# Shaping a minibinder for a bacterial GST N-terminal domain-containing protein

How can one small protein cover both greasy and charged surfaces? This site on a bacterial GST N-terminal domain-containing protein combines a helix rich in leucine and valine with a neighboring patch of tryptophan, serine and arginine. A binder has to shield the nonpolar groups from water while leaving the polar ones a partner.

Target sequence: MRTLIQTLLAPVVWVADKLGTSREVARDEAQQAEVDEACEALALYQFWSEPECIRVRREITRLGLSIETRDARLDPEHGQTLKEQGGKLQVPCLYIREASGEERWLYNAQRIIDYLRRHFGE

Starting binder, 65 residues with three helices: HNMSEEEQEELFRELDDRIIEQYEANGGSPEILAFYKAFIWVVQEYSEQGRKQEALLFFKAILNQ

The predicted pose of the binder on its target:
């Protein structure tokens, strides 16, 4: 059982990589480092199988962003945090820690995409 | 032969449940998680091409081995 999954994982991962969303935003190394640092203040609460979460994750890849994913289905602690601190157990939700220290919980895939494009898509 | 959209959704849920069950049964295995991510990604990509059934049958065959 475990050996079969391990044996088949590499071909499946290779196929997924060939078919994946391509990064469309180019930056030099210094600009990319600044973006990566800014993204440390962000986290995406999400389910892997949820279509609206897929939309957001594809945009993250297209924009060349490194944002932590927090699986609210597979990690009960993240699900509880989203419900209690975000206000509702709905995904996707972008957690944002502002420079002031203020926290935002941005729901809705399109609003998240618009936020990411505004801040990183130029 | 051709699965209806409802039959495809039922098969997807079956495969999704089976993989998640294996993930949990193995203490949250990173290898099974990587496989699950590939499953979700491939099914979504093939669905956008109108080929969702092909992706589902591929993973069904893998998981039934």
């Amino acid at each position: 059982m475990r050996t079969l999954i391990q044996t088949l994982l590499a071909p499946v991962v290779w196929v997924a990589d060939k078919l994946g969303t391509s990064r469309e935003v180019a930056r030099d190394e210094a600009q990319q480092a600044e973006v990566d640092e800014a993204c440390e203040a962000l986290a995406l609460y999400q389910f892997w199988s949820e279509p609206e979460c897929i939309r957001v994750r594809r945009e993250i890849t297209r924009l060349g962003l490194s944002i932590e994913t927090r699986d609210a289905r597979l990690d009960p602690e993240h699900g509880q945090t989203l419900k209690e601190q975000g206000g509702k157990l709905q995904v996707p939700c972008l957690y944002i820690r502002e420079a002031s220290g203020e926290e935002r919980w941005l729901y809705n895939a399109q609003r998240i995409i618009d936020y990411l494009r505004r801040h990183f898509g130029e | 032969h051709n699965m209806s959209e409802e039959e495809q959704e039922e098969l997807f849920r079956e495969l999704d449940d089976r993989i998640i069950e294996q993930y949990e049964a193995n203490g949250g295995s990173p290898e099974i998680l990587a496989f699950y991510k590939a499953f979700i990604w491939v099914v979504q990509e093939y669905s956008e091409q109108g080929r969702k059934q092909e992706a589902l049958l591929f993973f069904k065959a893998i998981l039934n081995q």

The effects on binding described here come from predicted structures, and neither the structures nor the effects are measured. Each step makes one or more swaps in the template, the best binder so far.

## Y23I

In the binder's first helix, Y23 rests against target L74. Can isoleucine stand in for the ring?

Predicted binding is about the same, so the template stays. I23 still meets L74, apparently supplying enough nonpolar surface.

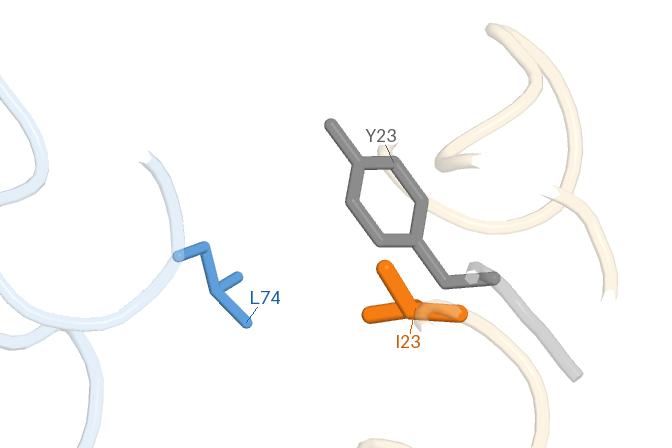
Y23I beside target L74, with the old side chain gray, the new one orange and target residues blue. Only one of the repeated predictions is pictured each time, with dashes for its possible hydrogen bonds; the text follows the consensus of the predictions, so the two can differ.

## I20Q

One turn away, binder I20 lies against target R73 and L74. What does a polar amide do here?

Computed binding holds level, and I20 stays. Glutamine keeps both contacts and hydrogen-bonds to R73. Binder D16 trades its R73 salt bridge for a hydrogen bond to target S49, while binder E45 reaches target L19. The gains and loss may cancel.

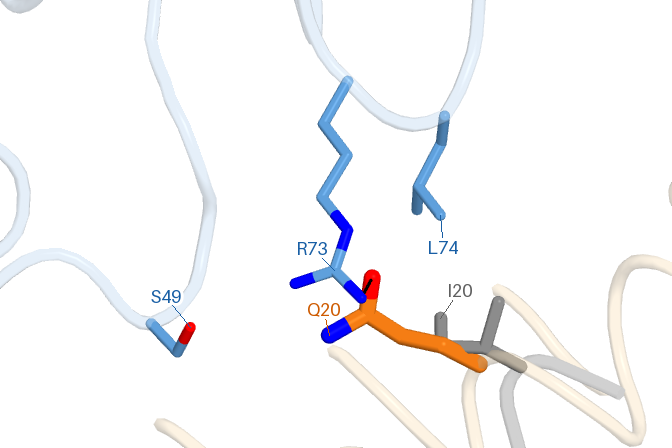
I20Q with target S49, R73 and L74.

## F12N+F58I

Binder F12 grazes target S49, while F58, in the third helix, has no lasting target contact. Are these rings dispensable?

Predicted binding is weaker, and the variant cannot be placed reliably on the target. The rings may support the binder's own fold, although their effects cannot be separated. Both remain.

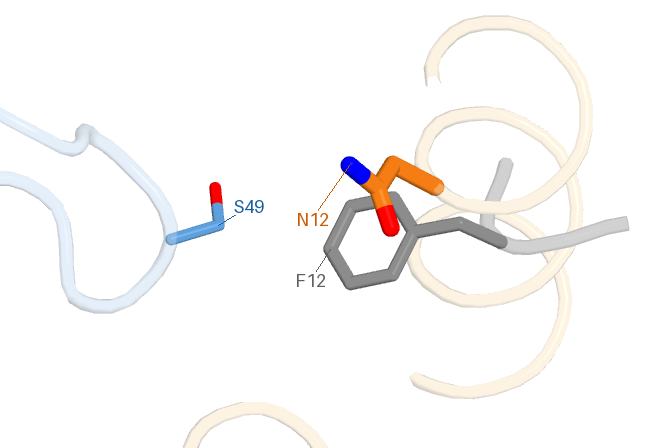
F12N near target S49, with the variant overlaid on the template's pose.

## D16I

Binder D16 forms a salt bridge with target R73. What happens when a hydrocarbon replaces the acid?

Computed binding goes down, with no dependable bound arrangement. Isoleucine cannot pair with arginine's positive charge, which probably explains the loss. The template keeps D16.

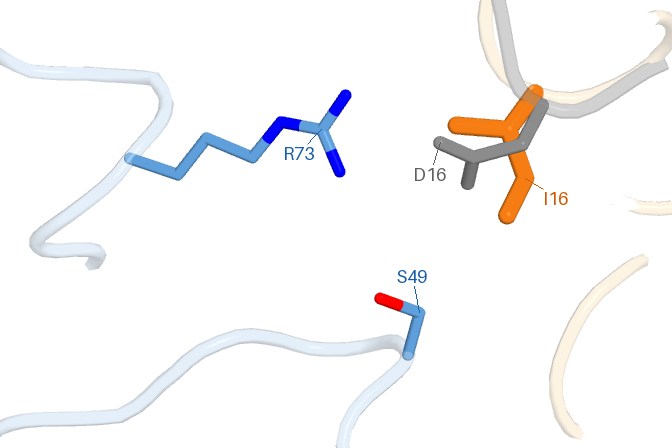
D16I with target S49 and R73.

## Y36N+K37V

In the binder's second helix, Y36 and K37 both touch target W48, and Y36 hydrogen-bonds to target R73. Will shorter side chains serve?

The pair weakens predicted binding and is set aside. Its position on the target is uncertain. Less coverage of the broad tryptophan ring is a plausible cause, through either swap or both.

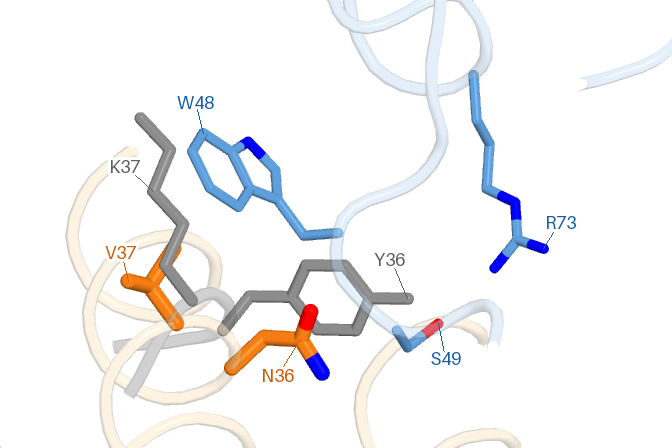
Y36N+K37V with target W48, S49 and R73.

## E31Y

Binder E31, early in the second helix, brushes target Q6 and L9. Does an aromatic ring make a difference?

Hardly any appears in computed binding, so E31 stays. Tyrosine settles against L9, but that contact seems to add little.

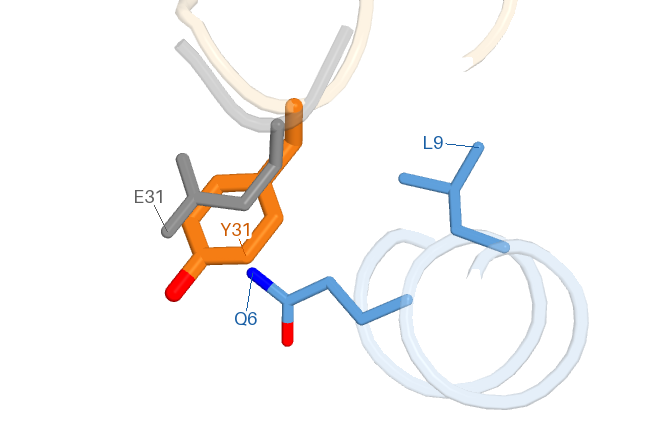
E31Y with target Q6 and L9.

## E24K

E24, in the binder's first helix, makes no consistent contact with the target. Can reversing its charge matter?

Predicted binding is stronger, and E24K enters the template. Lysine only skims target R73 and L74, so the contacts do not explain the gain. Nor does simple charge pairing, since lysine and arginine are both positive.

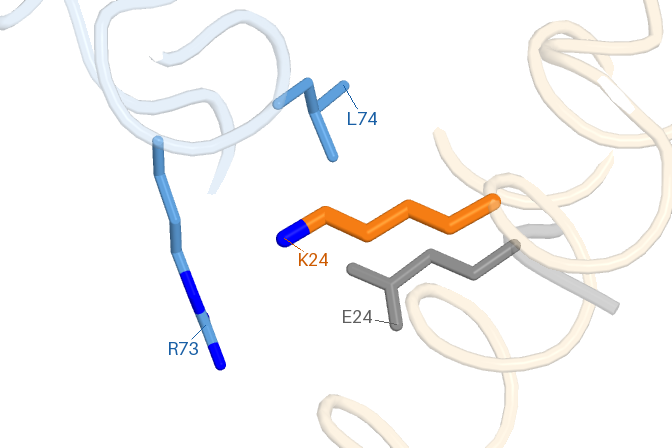
E24K with target R73 and L74.

## I20V+I40R

Binder I20 touches target R73 and L74, while I40, in the second helix, sits against target W48 and S49. What follows from trimming one and giving the other a long, charged side chain?

Computed binding goes down sharply, and no convincing complex emerges. Arginine may be too bulky or too costly to bury beside W48, though this step cannot assign the loss. Neither swap is kept.

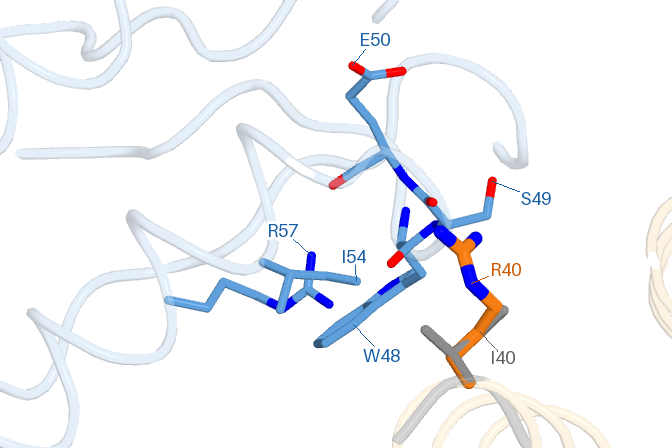
I40R near target W48, S49, E50, I54 and R57, with the variant overlaid on the template's pose.

## E31I

In the current template, binder E31 leans on target L9. How does isoleucine fare beside that leucine?

Predicted binding is essentially unchanged, and the template stands. I31 holds no regular target contact, suggesting that touching L9 from here counts for little.

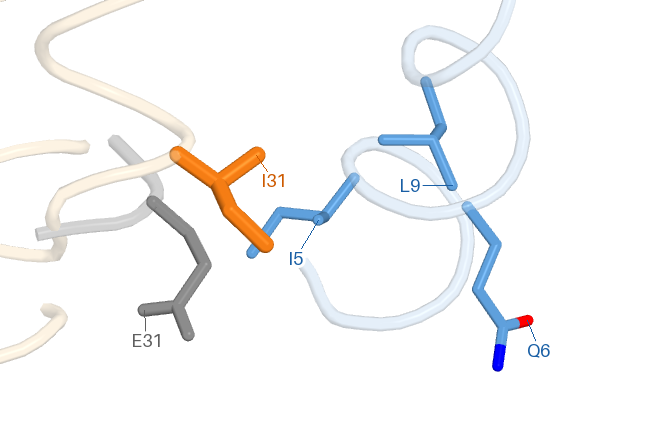
E31I with target I5, Q6 and L9.

## N26Y

Binder N26, late in the first helix, lightly touches target M1 and R2. What would a larger side chain do?

It leaves computed binding about where it was and is not adopted. Tyrosine finds no steady partner on the target.

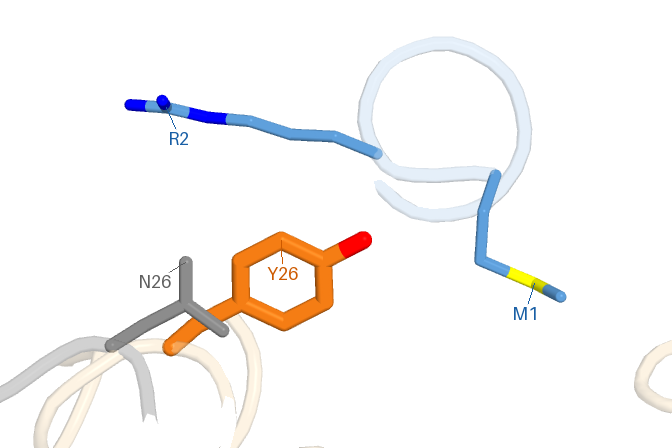
N26Y with target M1 and R2.

## E31R

Binder E31 puts a negative charge beside target L9. Does a positive one behave differently?

Predicted binding stays level, so glutamate remains. Arginine also lies against L9, and binder F35 picks up target V12. Position 31 appears tolerant of very different chemistries.

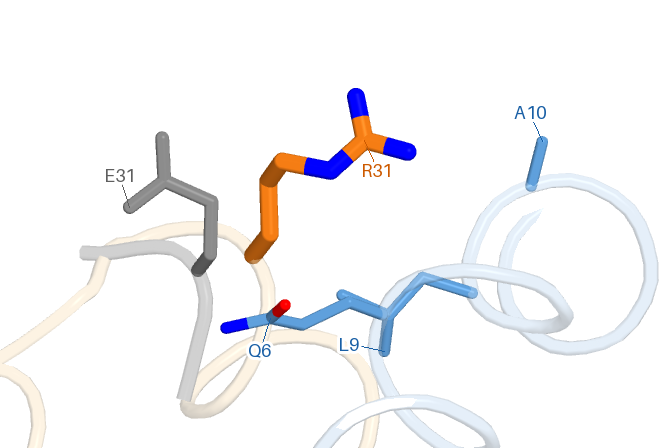
E31R with target Q6, L9 and A10.

## W41Y

From the binder's second helix, W41 covers target A16, L19 and G20. Can a smaller aromatic do that job?

Computed binding is comparable, and W41 stays. Tyrosine covers the same residues and hydrogen-bonds to the backbone of L19 and G20, while binder E45 also meets L19. These additions may offset the smaller ring.

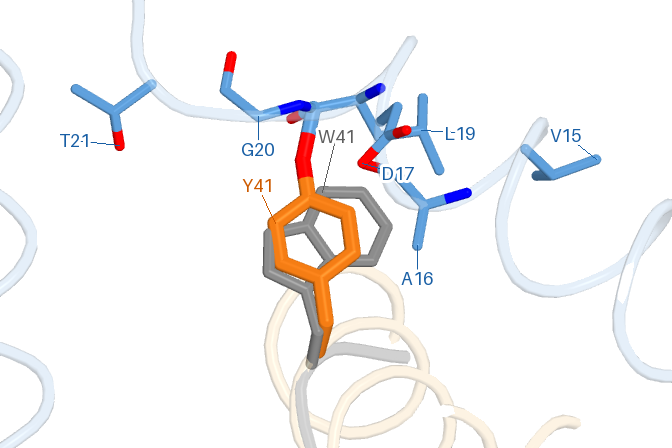
W41Y with the target stretch around A16, L19 and G20.

## I40V

Binder I40 presses against target W48 and S49. How much can removing one carbon change?

Predicted binding is much stronger, and I40V joins E24K in the template. Valine keeps both contacts and adds target I54. Binder D16 gains a hydrogen bond to S49, while binder F35 leaves target L9. The smaller, still nonpolar side chain may let the binder seat more snugly.

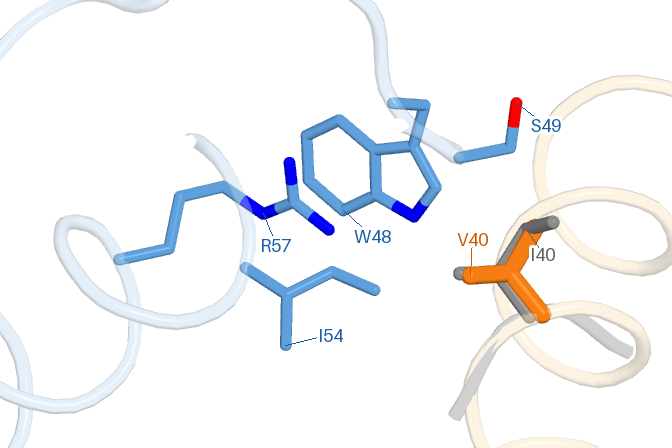
I40V with target W48, S49, I54 and R57.

## Y23L+K24W

Binder Y23 and K24 now both touch target L74, and K24 hydrogen-bonds to the backbone of target R73. Does a greasier pair suit this loop?

Computed binding goes down, so the pair is dropped. L23 keeps the L74 contact and binder F35 regains target L9, but W24 merely grazes R73 and L74. The lost hydrogen bond may contribute.

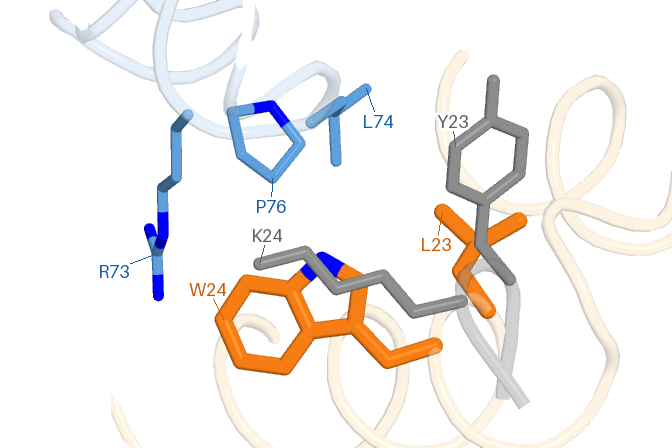
Y23L+K24W with target R73, L74 and P76.

## Y23L

What if leucine replaces binder Y23 against target L74 while binder K24 is left alone?

Predicted binding is again weaker, and Y23 stays. Leucine still touches L74, and binder E31 and F35 gain target L9 while binder A34 gains target V13. These contacts do not explain the decline. Isoleucine is tolerated in the starting design, so side-chain shape or the changed template may matter.

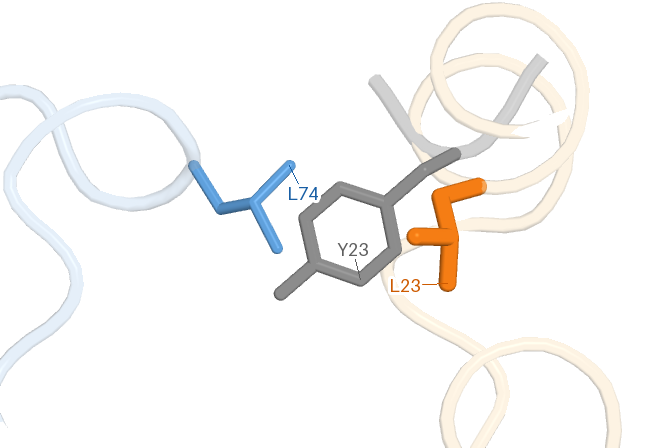
Y23L with target L74.

## I20V+L63V

Binder I20 lies against target R73 and L74, and L63, in the third helix, just reaches target M1. What comes of shortening both to valine?

Computed binding goes up, and both swaps enter the template. The contacts are unchanged, leaving the cause and each swap's share unclear. That V20 is accommodated here suggests I40R drives the earlier large loss, though the templates differ.

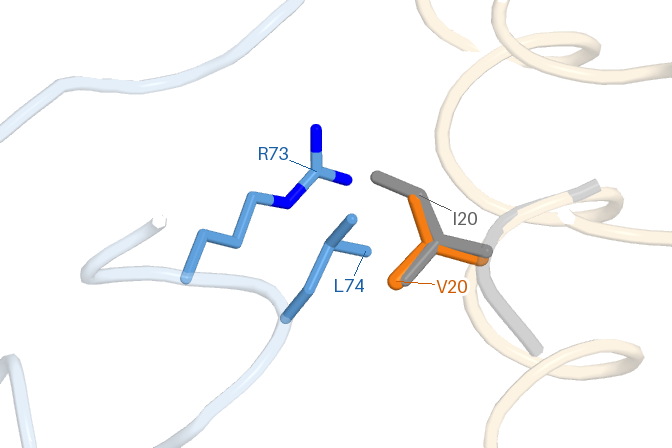
I20V with target R73 and L74.

## Y23F

Binder Y23 still rests on target L74. Does its hydroxyl matter?

Predicted binding scarcely moves, and tyrosine is retained. Phenylalanine preserves the L74 contact, so the hydroxyl seems unnecessary.

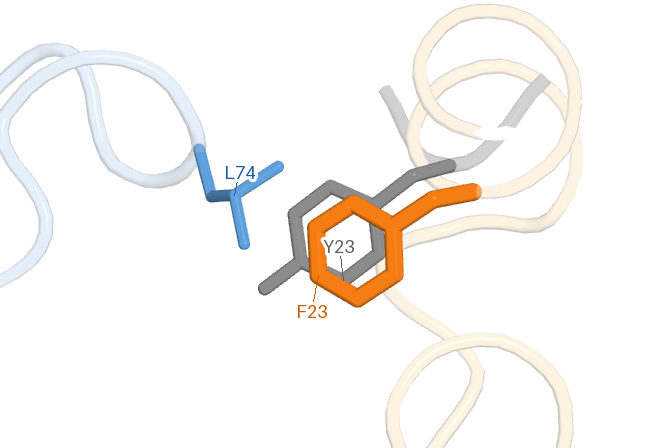
Y23F with target L74.

## K37Y

Binder K37 lies against target W48. How does a ring compare with lysine's flexible chain?

Predicted binding is far weaker, with no trustworthy placement on the target, so K37 stays. Lysine can drape along an aromatic face and offer it a positive charge. Neither tyrosine nor the valine in the earlier pair can do both, which may explain the loss.

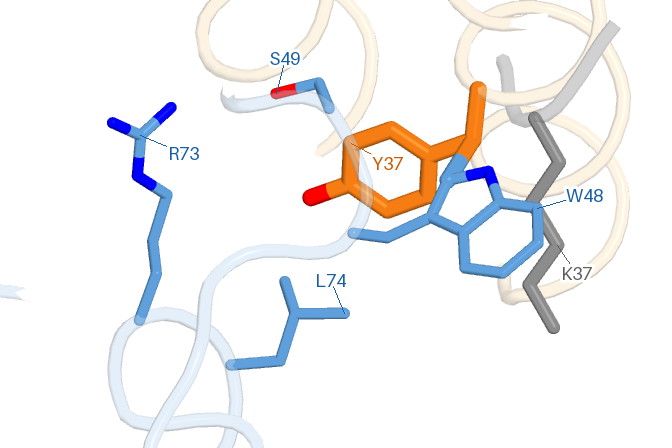
K37Y with target W48, S49, R73 and L74.

## What this target wants from a binder

The best design carries I20V+E24K+I40V+L63V. Its predicted binding is much stronger than that of the start, and its interface is modelled with confidence.

Final sequence: HNMSEEEQEELFRELDDRIVEQYKANGGSPEILAFYKAFVWVVQEYSEQGRKQEALLFFKAIVNQ

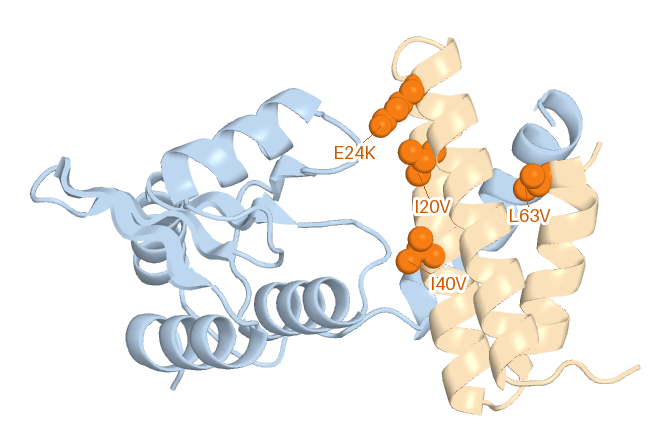
The whole final complex, with the target pale blue, the binder pale orange and side chains that differ from the start as orange spheres.

The predictions favor a close fit around two target loops. At target W48 and S49, they favor a compact nonpolar valine at binder position 40 and lysine at 37, alongside the rings of Y36 and F12. At target R73 and L74, they favor an acid at binder position 16, which joins binder D17 in pairing with the arginine, and lysine at 24, which bonds to its backbone. Valine fits at 20, and tyrosine or phenylalanine at 23.

Along the target's greasy helix, binder F35, A38, I62 and an aromatic at 41 supply nonpolar cover. Nearby, binder E45 and E48 pair with target R58. Binder positions 26 and 31 look permissive.

The predictions argue against isoleucine at 16, leucine at 23 and especially tyrosine at 37. Less certainly, because the swaps come in pairs, they discourage arginine at 40 and removing the rings at 12, 36 and 58.